**Computed Trials of Nanobody Substitutions Against a Pentatricopeptide Repeat Protein**

The target was a pentatricopeptide repeat-containing protein from the PACMAD clade of grasses, and the sequence used may be only one domain of it. Proteins of this family are built from repeated pairs of helices and typically bind RNA.

Target sequence: MLEKGARPNYKTWEILTTGYVQSGQMDKATDAMKKGLSLLKNCHWRPPLELVEAIAKHLEEQGSAKDAYRYTKVLRRLSLTSLPIYKSLLRAYINAAIVPPNILAMIAKDQIIMDEEMDRLIILAGKIDITCSSTPRPSQGMQKARFALSDSL

The binder was a nanobody, a single antibody domain that reaches its target mainly through three loops, CDR1, CDR2 and CDR3. Residues of both chains are numbered sequentially along the sequences shown.

Starting nanobody: DVQLVESGGGLVQPGGSLRLSCAYSGSISRVYSVDWYRQAPGKERELVAGIFSPPKKYADSTNYADSVKGRFTISRDSAKNTVYLQMNSLKPEDTAVYYCNAYLDVRGTIYEYWGQGTQVTVSS

Structure prediction before any mutation:
Amino acid sequence: MLEKGARPNYKTWEILTTGYVQSGQMDKATDAMKKGLSLLKNCHWRPPLELVEAIAKHLEEQGSAKDAYRYTKVLRRLSLTSLPIYKSLLRAYINAAIVPPNILAMIAKDQIIMDEEMDRLIILAGKIDITCSSTPRPSQGMQKARFALSDSL
Amino acid sequence: DVQLVESGGGLVQPGGSLRLSCAYSGSISRVYSVDWYRQAPGKERELVAGIFSPPKKYADSTNYADSVKGRFTISRDSAKNTVYLQMNSLKPEDTAVYYCNAYLDVRGTIYEYWGQGTQVTVSS
Repeated sequence: MLEKGARPNYKTWEILTTGYVQSGQMDKATDAMKKGLSLLKNCHWRPPLELVEAIAKHLEEQGSAKDAYRYTKVLRRLSLTSLPIYKSLLRAYINAAIVPPNILAMIAKDQIIMDEEMDRLIILAGKIDITCSSTPRPSQGMQKARFALSDSL
Repeated sequence: DVQLVESGGGLVQPGGSLRLSCAYSGSISRVYSVDWYRQAPGKERELVAGIFSPPKKYADSTNYADSVKGRFTISRDSAKNTVYLQMNSLKPEDTAVYYCNAYLDVRGTIYEYWGQGTQVTVSS
């Protein structure tokens, strides 16, 4: 039987994660968050979204697109995704110069509304394909998004 | 406070050379890409050359339109916050306004910037 409501163990992981984030100990914060998330199957605790997002940002900055993707997959199963989390994921791939998976499909399935920065990130990620090939393949969605966003004057 | 400023355009004879500069300034945390576009009268703006600058451990990646490969070279001088387009063996068909386009991280947000353009005229 799943236990309902907050328990000291889950509140303990939230407090530890918060403290590690506030002190800049982001590797420890990540470990604490992972432990807290592993317990969600047995309770209905929901970590504050800003903590979840701070960990996603840390994984982006560590430079491992694979670690950022694995974290995001866990968050998707737990319905803990947000636009900032997807931005961090996409930046992780951009920073590694690795063609990302179909992040647009993931965002759409999660019913997340995109903003102008996310549109710019998608266009920027499309440049990874262009820099790997001298002959760009047609991608009507990306070409239209770039066209709509390129008027900065 | 971010500015993109192109320079180095002008009038040159066929077969000549020019070097365009795109200087970026302001509170820039990271440069992700700098591209050169051109637009001839009555035509759509087209990509000429691009440089993609992944952070940390990778060399810059470059790409070129087929019409300029072997004649144009894009390069970056990070110390001067400048991207160059070296244009050799210029042809009348290269006559256009050349625009610098950049994707820059400014205090944690990625923005797209365009310069004002610099005219290149290849004519005898």

The site on the target was mostly helical. Ile94, Asn95 and Ala96 lay on one helical stretch, with Ala97 in the loop after it. Glu117, Arg120, Leu121, Ile123, Leu124 and Lys127 lay on another, followed by Ile128 in a loop. The surface therefore combined a greasy centre with charged residues around it.

In the starting complex, the binder's Tyr32 and Phe52 both lay against the target's Ile94 and Leu124, Asp35 formed a salt bridge with Lys127, and Tyr103 and Ile110 covered the helix from Glu117 to Lys127. Every structure and outcome here was computed: the effect of each change was inferred from how a structure prediction model rated the interface, and nothing was measured.

Each trial altered the running best, which at first was the starting nanobody.

Trial 1. The substitutions were F52Y in CDR2 and G108R in CDR3. F52Y/G108R brought no predicted change, and the running best was kept. Phe52 had rested on the target's Ile94, Leu124, Ile128 and Thr131. Tyr52 stayed over most of that patch, reached Ala97 and Lys127, and hydrogen-bonded to the backbone of Ile94. Residue 108 made only marginal contact with Glu117 in either form. Tyrosine presumably served here because it kept a large aromatic ring.

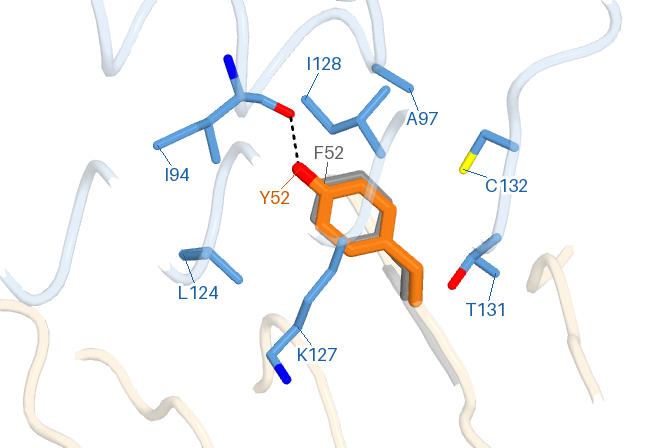
Close-up of F52Y, with the old side chain in gray, the new one in orange and target residues including Ile94, Leu124, Lys127 and Ile128 in blue. The close-ups each come from a single predicted structure, whose polar contacts are dashed; a bond that most other predictions lack is treated as absent in the text.

Trial 2. D35T in CDR1 was combined with G108L in CDR3. D35T/G108L gave a large predicted loss and was not carried forward. Asp35 had formed a salt bridge with the target's Lys127, while Gly108 had only grazed Arg91 and Glu117. The model reached no trustworthy arrangement for the new pair, so no new contacts could be read. Threonine carries no charge to pair with the lysine, a likely contributor, but the two substitutions were not separated.

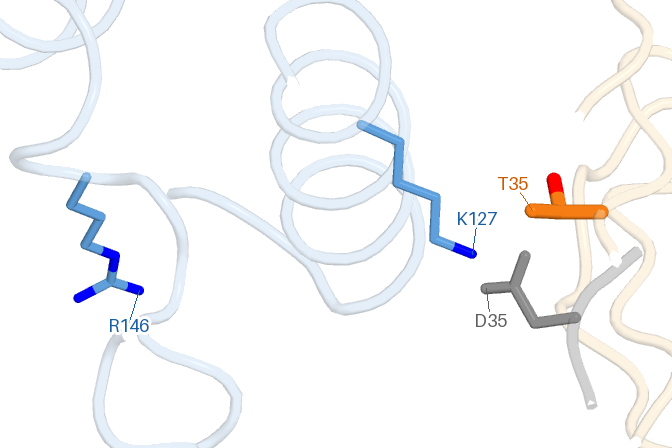
Close-up of D35T with the target's Lys127 and Arg146.

Trial 3. Two tyrosines were replaced, one in CDR1 and one in CDR3: Y32I/Y103L. By the model, this version was far less likely to bind, and the running best stood. Tyr32 had covered Ile94 and Leu124 and hydrogen-bonded to Asn95; Tyr103 had lain against Arg120, Ile123, Leu124 and Lys127. No reliable pose emerged. Isoleucine could not supply a side-chain hydrogen bond to Asn95, which may have contributed, though the shares of the two changes remained unknown.

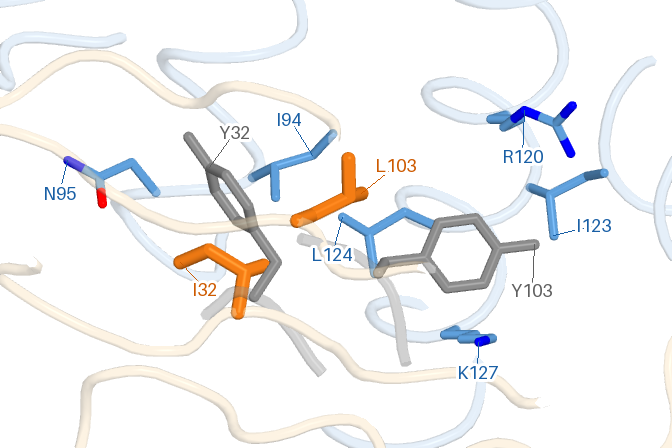
Close-up of Y32I and Y103L with target residues Ile94, Asn95, Arg120, Ile123, Leu124 and Lys127.

Trial 4. Y103V/T109H changed two CDR3 positions. The result was a large predicted loss, and the design was set aside. Tyr103 had spread over the target's Arg120, Ile123, Leu124 and Lys127, and Thr109 had touched Glu117. The new complex could not be placed with confidence. Valine is much smaller than tyrosine and probably covered less of this surface, but the histidine at 109 could also have contributed.

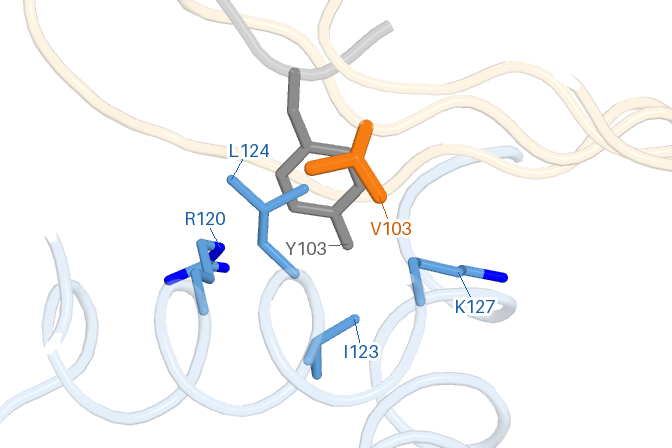
Close-up of Y103V with the target's Arg120, Ile123, Leu124 and Lys127.

Trial 5. P54Y in CDR2 was paired with Y103A in CDR3. P54Y/Y103A was far less likely to bind, by the model, leaving the running best in place. Tyr54 kept the proline's contact with Ala97 and added a hydrogen bond to the backbone of Asp129. Ala103 kept only Leu124 of the four residues that Tyr103 had touched. The binder also shifted: Ser33 lost Lys127, and Phe52 exchanged Ile128 and Thr131 for Lys127. Alanine's small size probably left part of the helix uncovered.

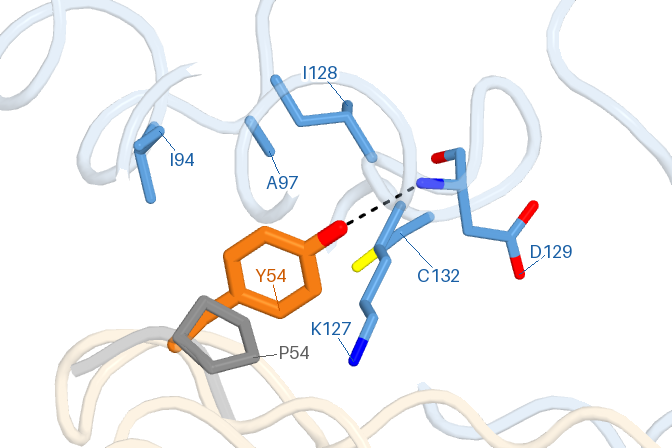
Close-up of P54Y, with the old binder laid onto the new pose, near the target's Ile94, Ala97, Ile128 and Asp129.

Trial 6. The substitutions were F52H in CDR2 and Y113D in CDR3. For F52H/Y113D the model returned a large predicted loss, so neither was retained. His52 touched only Thr131, having given up Ile94, Leu124 and Ile128. Residue 113 had no steady target contact before or after. Asn101 gained a hydrogen bond to Lys127, but Ser33 lost that lysine, Ile110 lost Leu124 and Tyr111 lost Arg120. Histidine's smaller, more polar ring probably suited the greasy patch less well than phenylalanine.

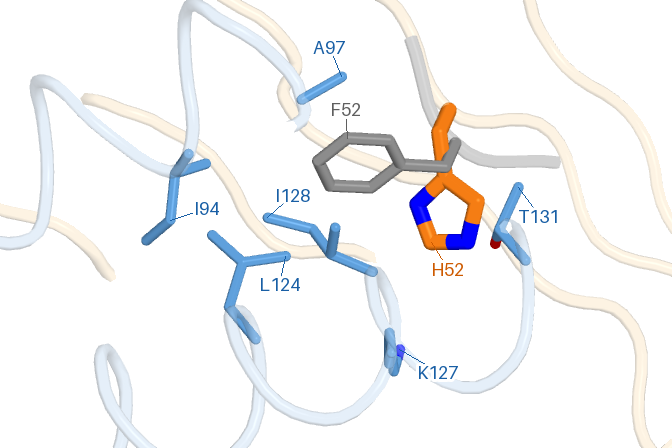
Close-up of F52H with target residues Ile94, Leu124, Ile128 and Thr131.

Trial 7. Y58T in CDR2 was joined with I110D in CDR3. Y58T/I110D suffered a large predicted loss and was dropped. Tyr58 had made no steady contact with the target. Ile110 had packed against Leu121 and Leu124, while its backbone hydrogen-bonded to Glu117 and Arg120. No dependable pose was found afterwards. An acidic side chain would be expected to fit poorly against two leucines, though the pair was tested only together.

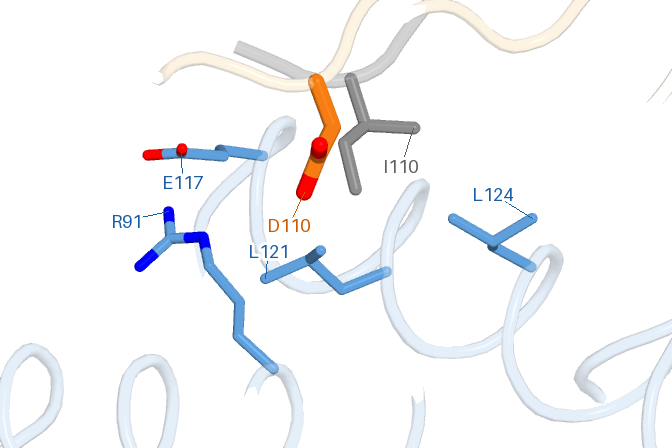
Close-up of I110D with the target's Arg91, Glu117, Leu121 and Leu124.

Trial 8. T109K/Y113S altered two positions in CDR3. It was rated about level with the running best, which was retained. Lys109 still lay against the target's Glu117, as Thr109 had, and residue 113 remained without steady contact. A small shift gave Phe52 contact with Lys127 but cost it Thr131; Ser61 also lost Thr131, and Asn63 lost Ile130. The opposite charges of Lys109 and Glu117 may have helped the longer side chain to be accommodated.

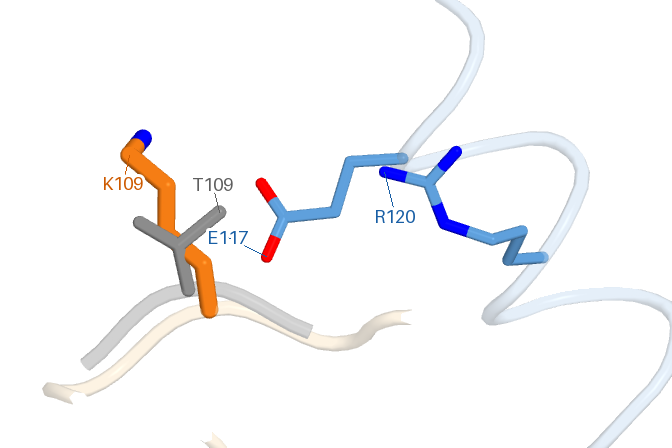
Close-up of T109K with the target's Glu117 and Arg120.

Trial 9. S33N in CDR1 was tested with F52P in CDR2. S33N/F52P was far less likely to bind, by the model, and the running best was unchanged. Ser33 had touched the target's Lys127, and Phe52 had covered Ile94, Leu124, Ile128 and Thr131. The replacement pair gave no pose worth interpreting. Proline has no aromatic ring with which to cover that patch, a plausible cause, although the contribution of Asn33 could not be excluded.

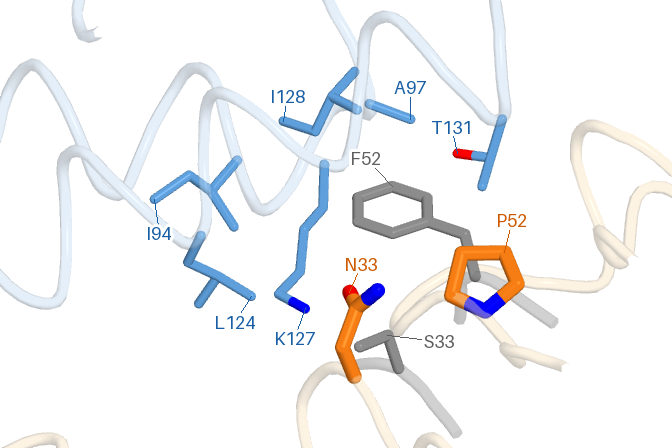
Close-up of S33N and F52P with target residues Ile94, Leu124, Lys127 and Ile128.

Trial 10. F52Y in CDR2 returned, this time with I110M in CDR3. F52Y/I110M carried a large predicted loss and was rejected. Before the change, Phe52 had sat on Ile94, Leu124, Ile128 and Thr131, and Ile110 on Leu121 and Leu124. No confident arrangement followed. Since F52Y had been tolerated beside G108R, suspicion fell on the longer, more flexible methionine or on the combination, but I110M was never tested alone.

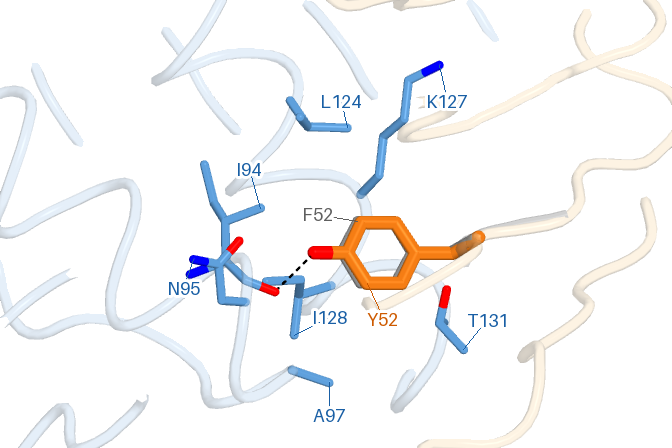
Close-up of F52Y with target residues Ile94, Asn95, Leu124, Lys127 and Ile128.

Trial 11. D35S/I110V changed one residue in CDR1 and one in CDR3. A plain predicted loss followed, and the running best remained. Ser35 replaced the salt bridge to the target's Lys127 with a hydrogen bond. Val110 preserved the backbone hydrogen bonds to Glu117 and Arg120 and the contact with Leu121, but lost Leu124. Elsewhere, Phe52 lost Thr131 and Tyr103 lost Ile123. The loss of charge pairing at Lys127 was a likely contributor, not an isolated cause.

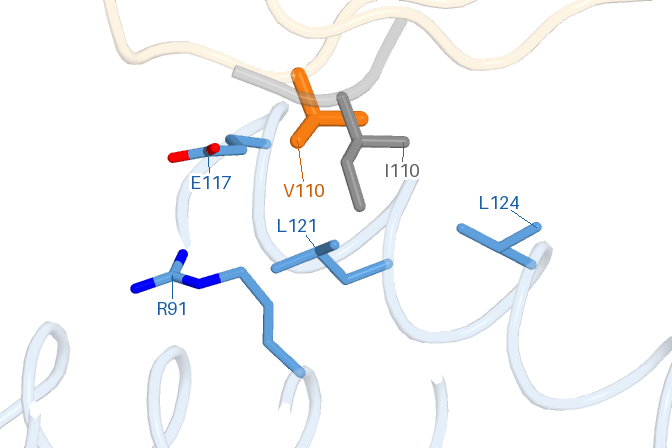
Close-up of I110V with the target's Arg91, Glu117, Leu121 and Leu124.

Trial 12. S33G in CDR1 was combined with Y111V in CDR3. The model assigned S33G/Y111V a large predicted loss, and it was discarded. Gly33 no longer touched the target's Lys127, and Val111 met Arg120 only marginally where Tyr111 had lain against it. Phe52 and Asn63 both lost Thr131. Each new side chain was smaller than the old, which may explain the thinner contact, but the contacts did not show which change mattered more.

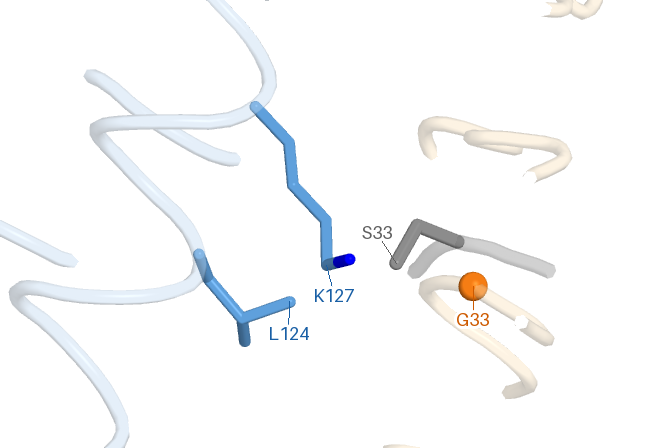
Close-up of S33G with the target's Leu124 and Lys127.

Trial 13. The substitutions were Y58D in CDR2 and Y103F in CDR3. Y58D/Y103F produced a predicted gain and became the running best. Residue 58 had no steady target contact in either form. Phe103 touched the same residues as Tyr103: Arg120, Ile123, Leu124 and Lys127. The contacts therefore did not explain the gain. Phenylalanine's less polar ring may have suited Ile123 and Leu124 better, but the effect of Asp58 was not separated.

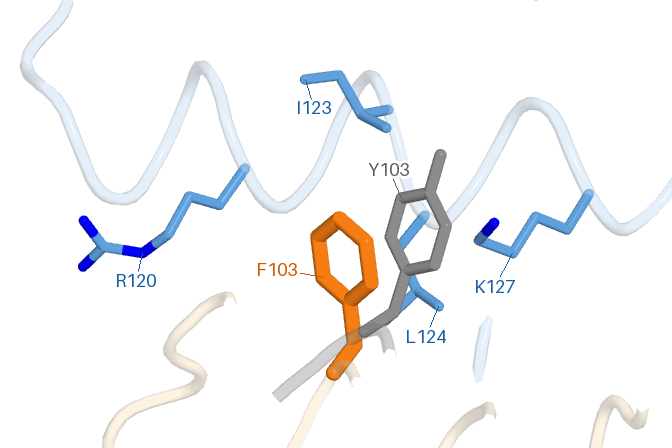
Close-up of Y103F with the target's Arg120, Ile123, Leu124 and Lys127.

Trial 14. P54E in CDR2 and Y111F in CDR3 were introduced together. P54E/Y111F was far less likely to bind than the new running best, by the model, and was not kept. Pro54 had rested on the target's Asn95 and Ala97; Glu54 instead met Ile123 and Lys127 in a different overall pose. Phe111 lost Arg120 and only brushed Ala108. An acidic side chain may have been drawn towards Lys127, at the expense of the earlier arrangement.

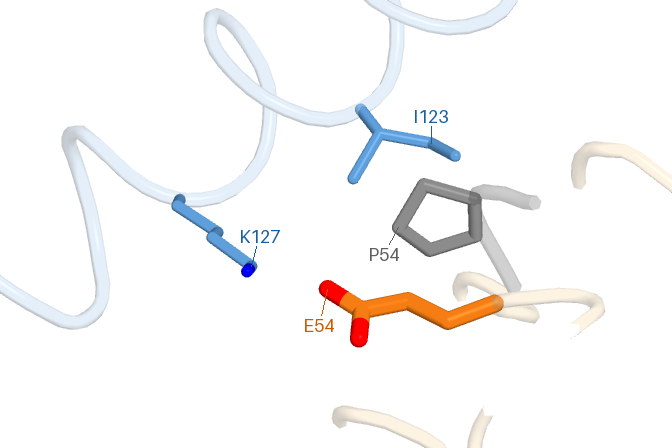
Close-up of P54E, with the old binder laid onto the new pose, near the target's Ile123 and Lys127.

Trial 15. K57V in CDR2 was paired with I110V in CDR3. K57V/I110V gave a predicted gain and was carried forward as the running best. Val57 lay against the target's Ala96, where Lys57 had touched Ala97. Val110 kept Leu121 and its backbone hydrogen bond to Arg120, regained one to Glu117, and lost Leu124. With a slight shift, Lys56 hydrogen-bonded to the backbone of Glu61, while Phe52 lost Leu124 and Tyr111 lost Arg120. A small nonpolar side chain plausibly suited Ala96, though credit could not be divided.

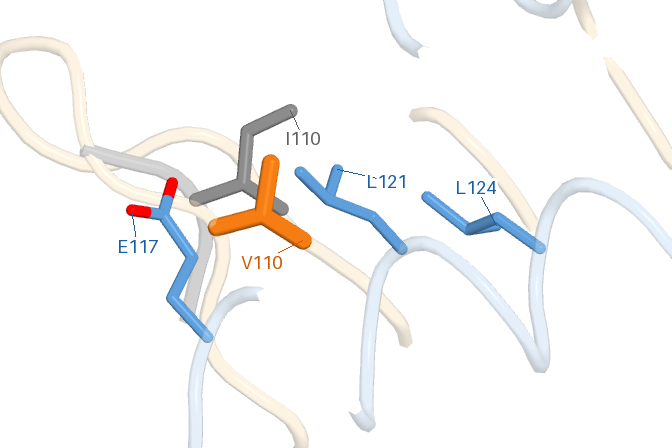
Close-up of I110V with the target's Glu117, Leu121 and Leu124.

Trial 16. F103L/Y111R changed two residues of CDR3. The pair was predicted to perform about as well as the running best, which was left unaltered. Leu103 touched the target's Arg120, Ile123 and Leu124, just as Phe103 had. Residue 111 met Arg120 only marginally both before and after, despite a small shift in pose. Leucine is also large and nonpolar, which probably allowed it to stand in for phenylalanine in this version of the binder.

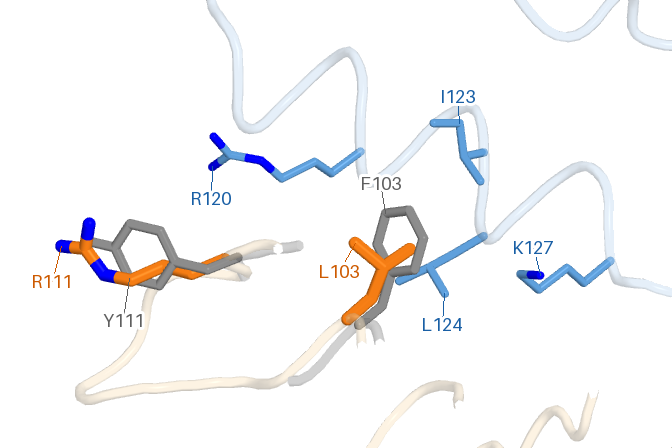
Close-up of F103L and Y111R with the target's Arg120, Ile123, Leu124 and Lys127.

Trial 17. Y32G in CDR1 was set beside T109H in CDR3. Y32G/T109H showed a plain predicted loss and was not adopted. Gly32 gave up Ile94 and the hydrogen bond to Asn95, keeping only a faint touch on Leu124. His109 gained a hydrogen bond to Glu117, and Phe52 regained Leu124, but Pro54 lost Asn95 and Phe103 lost Leu124. With no side chain, glycine probably left a gap that the new contacts did not offset.

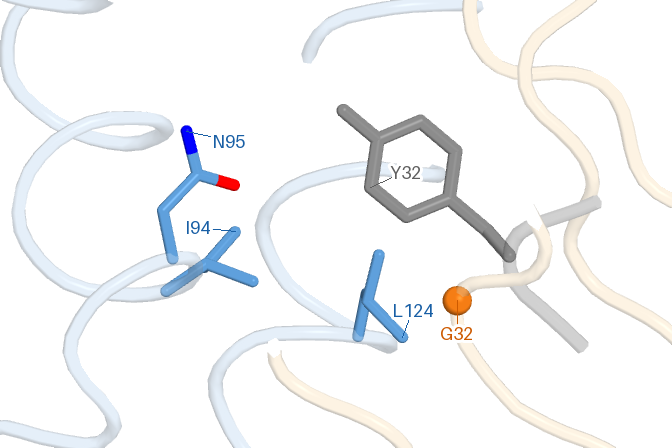
Close-up of Y32G with the target's Ile94, Asn95 and Leu124.

Trial 18. Y32I in CDR1 was tried with G108L in CDR3. Y32I/G108L was less likely to bind, by the model, and the running best held. Ile32 kept Leu124 but lost Ile94 and the hydrogen bond to Asn95. Residue 108 still only skimmed Glu117. The pose shifted, so that Ser61 gained Thr131 while Phe52 lost Lys127 and Lys56 lost its bond to the backbone of Glu61. Isoleucine's lack of a polar group again offered a partial, unproven reason.

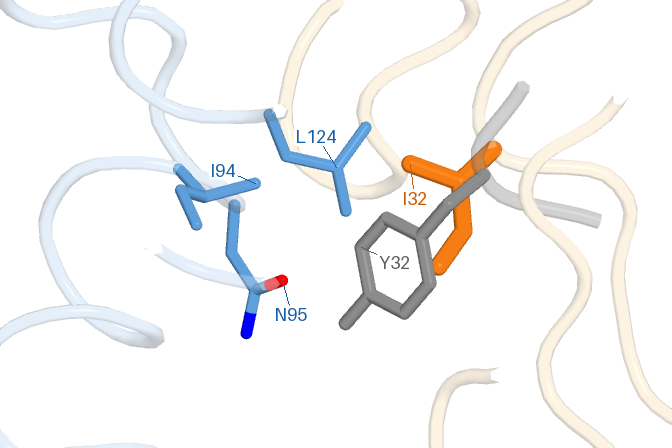
Close-up of Y32I with the target's Ile94, Asn95 and Leu124.

The overall best was the product of trial 15, carrying K57V, Y58D, Y103F and I110V. It showed a large predicted gain over the starting nanobody, with a confidently modelled interface. Whether it binds in reality is unknown.

Final nanobody: DVQLVESGGGLVQPGGSLRLSCAYSGSISRVYSVDWYRQAPGKERELVAGIFSPPKVDADSTNYADSVKGRFTISRDSAKNTVYLQMNSLKPEDTAVYYCNAFLDVRGTVYEYWGQGTQVTVSS

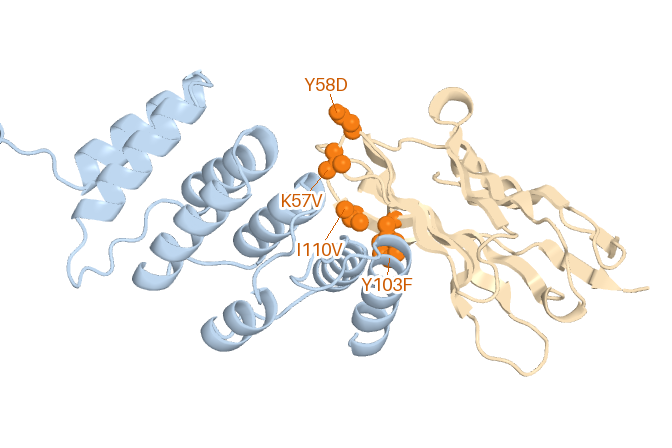
The whole final complex, with the target in pale blue, the binder in pale orange and the side chains that differ from the start as orange spheres.

What this target wants from a binder, as far as the predictions go, is a greasy centre held in place by a few polar contacts. At position 32 they favor tyrosine, which covers the target's Ile94 and Leu124 and bonds to Asn95; isoleucine and glycine appeared only in losing pairs. At position 35 they favor aspartate opposite Lys127, since both uncharged replacements came with losses. Position 52 calls for a large aromatic side chain: tyrosine matched phenylalanine in one pairing, whereas histidine and proline accompanied large losses.

Position 103 needs a bulky nonpolar side chain over Ile123 and Leu124. Phenylalanine was part of a gain, and leucine matched it later, although leucine had failed earlier beside Y32I. Alanine and valine there came only with large losses. At position 110, valine or isoleucine suits Leu121, while aspartate and methionine are best avoided. Valine at 57 fits beside Ala96, and Lys56 adds hydrogen bonds to the backbone of Glu60, Glu61 and Gly63.

The predictions also favor keeping Ser33 and Pro54, whose replacements all coincided with large losses. Near Glu117, threonine or lysine at 109 was tolerated, while histidine appeared only in losing pairs. Positions 58 and 113 made no steady contact and offer little direct grip. Because every trial changed two residues, these preferences remain provisional until each substitution is tested alone.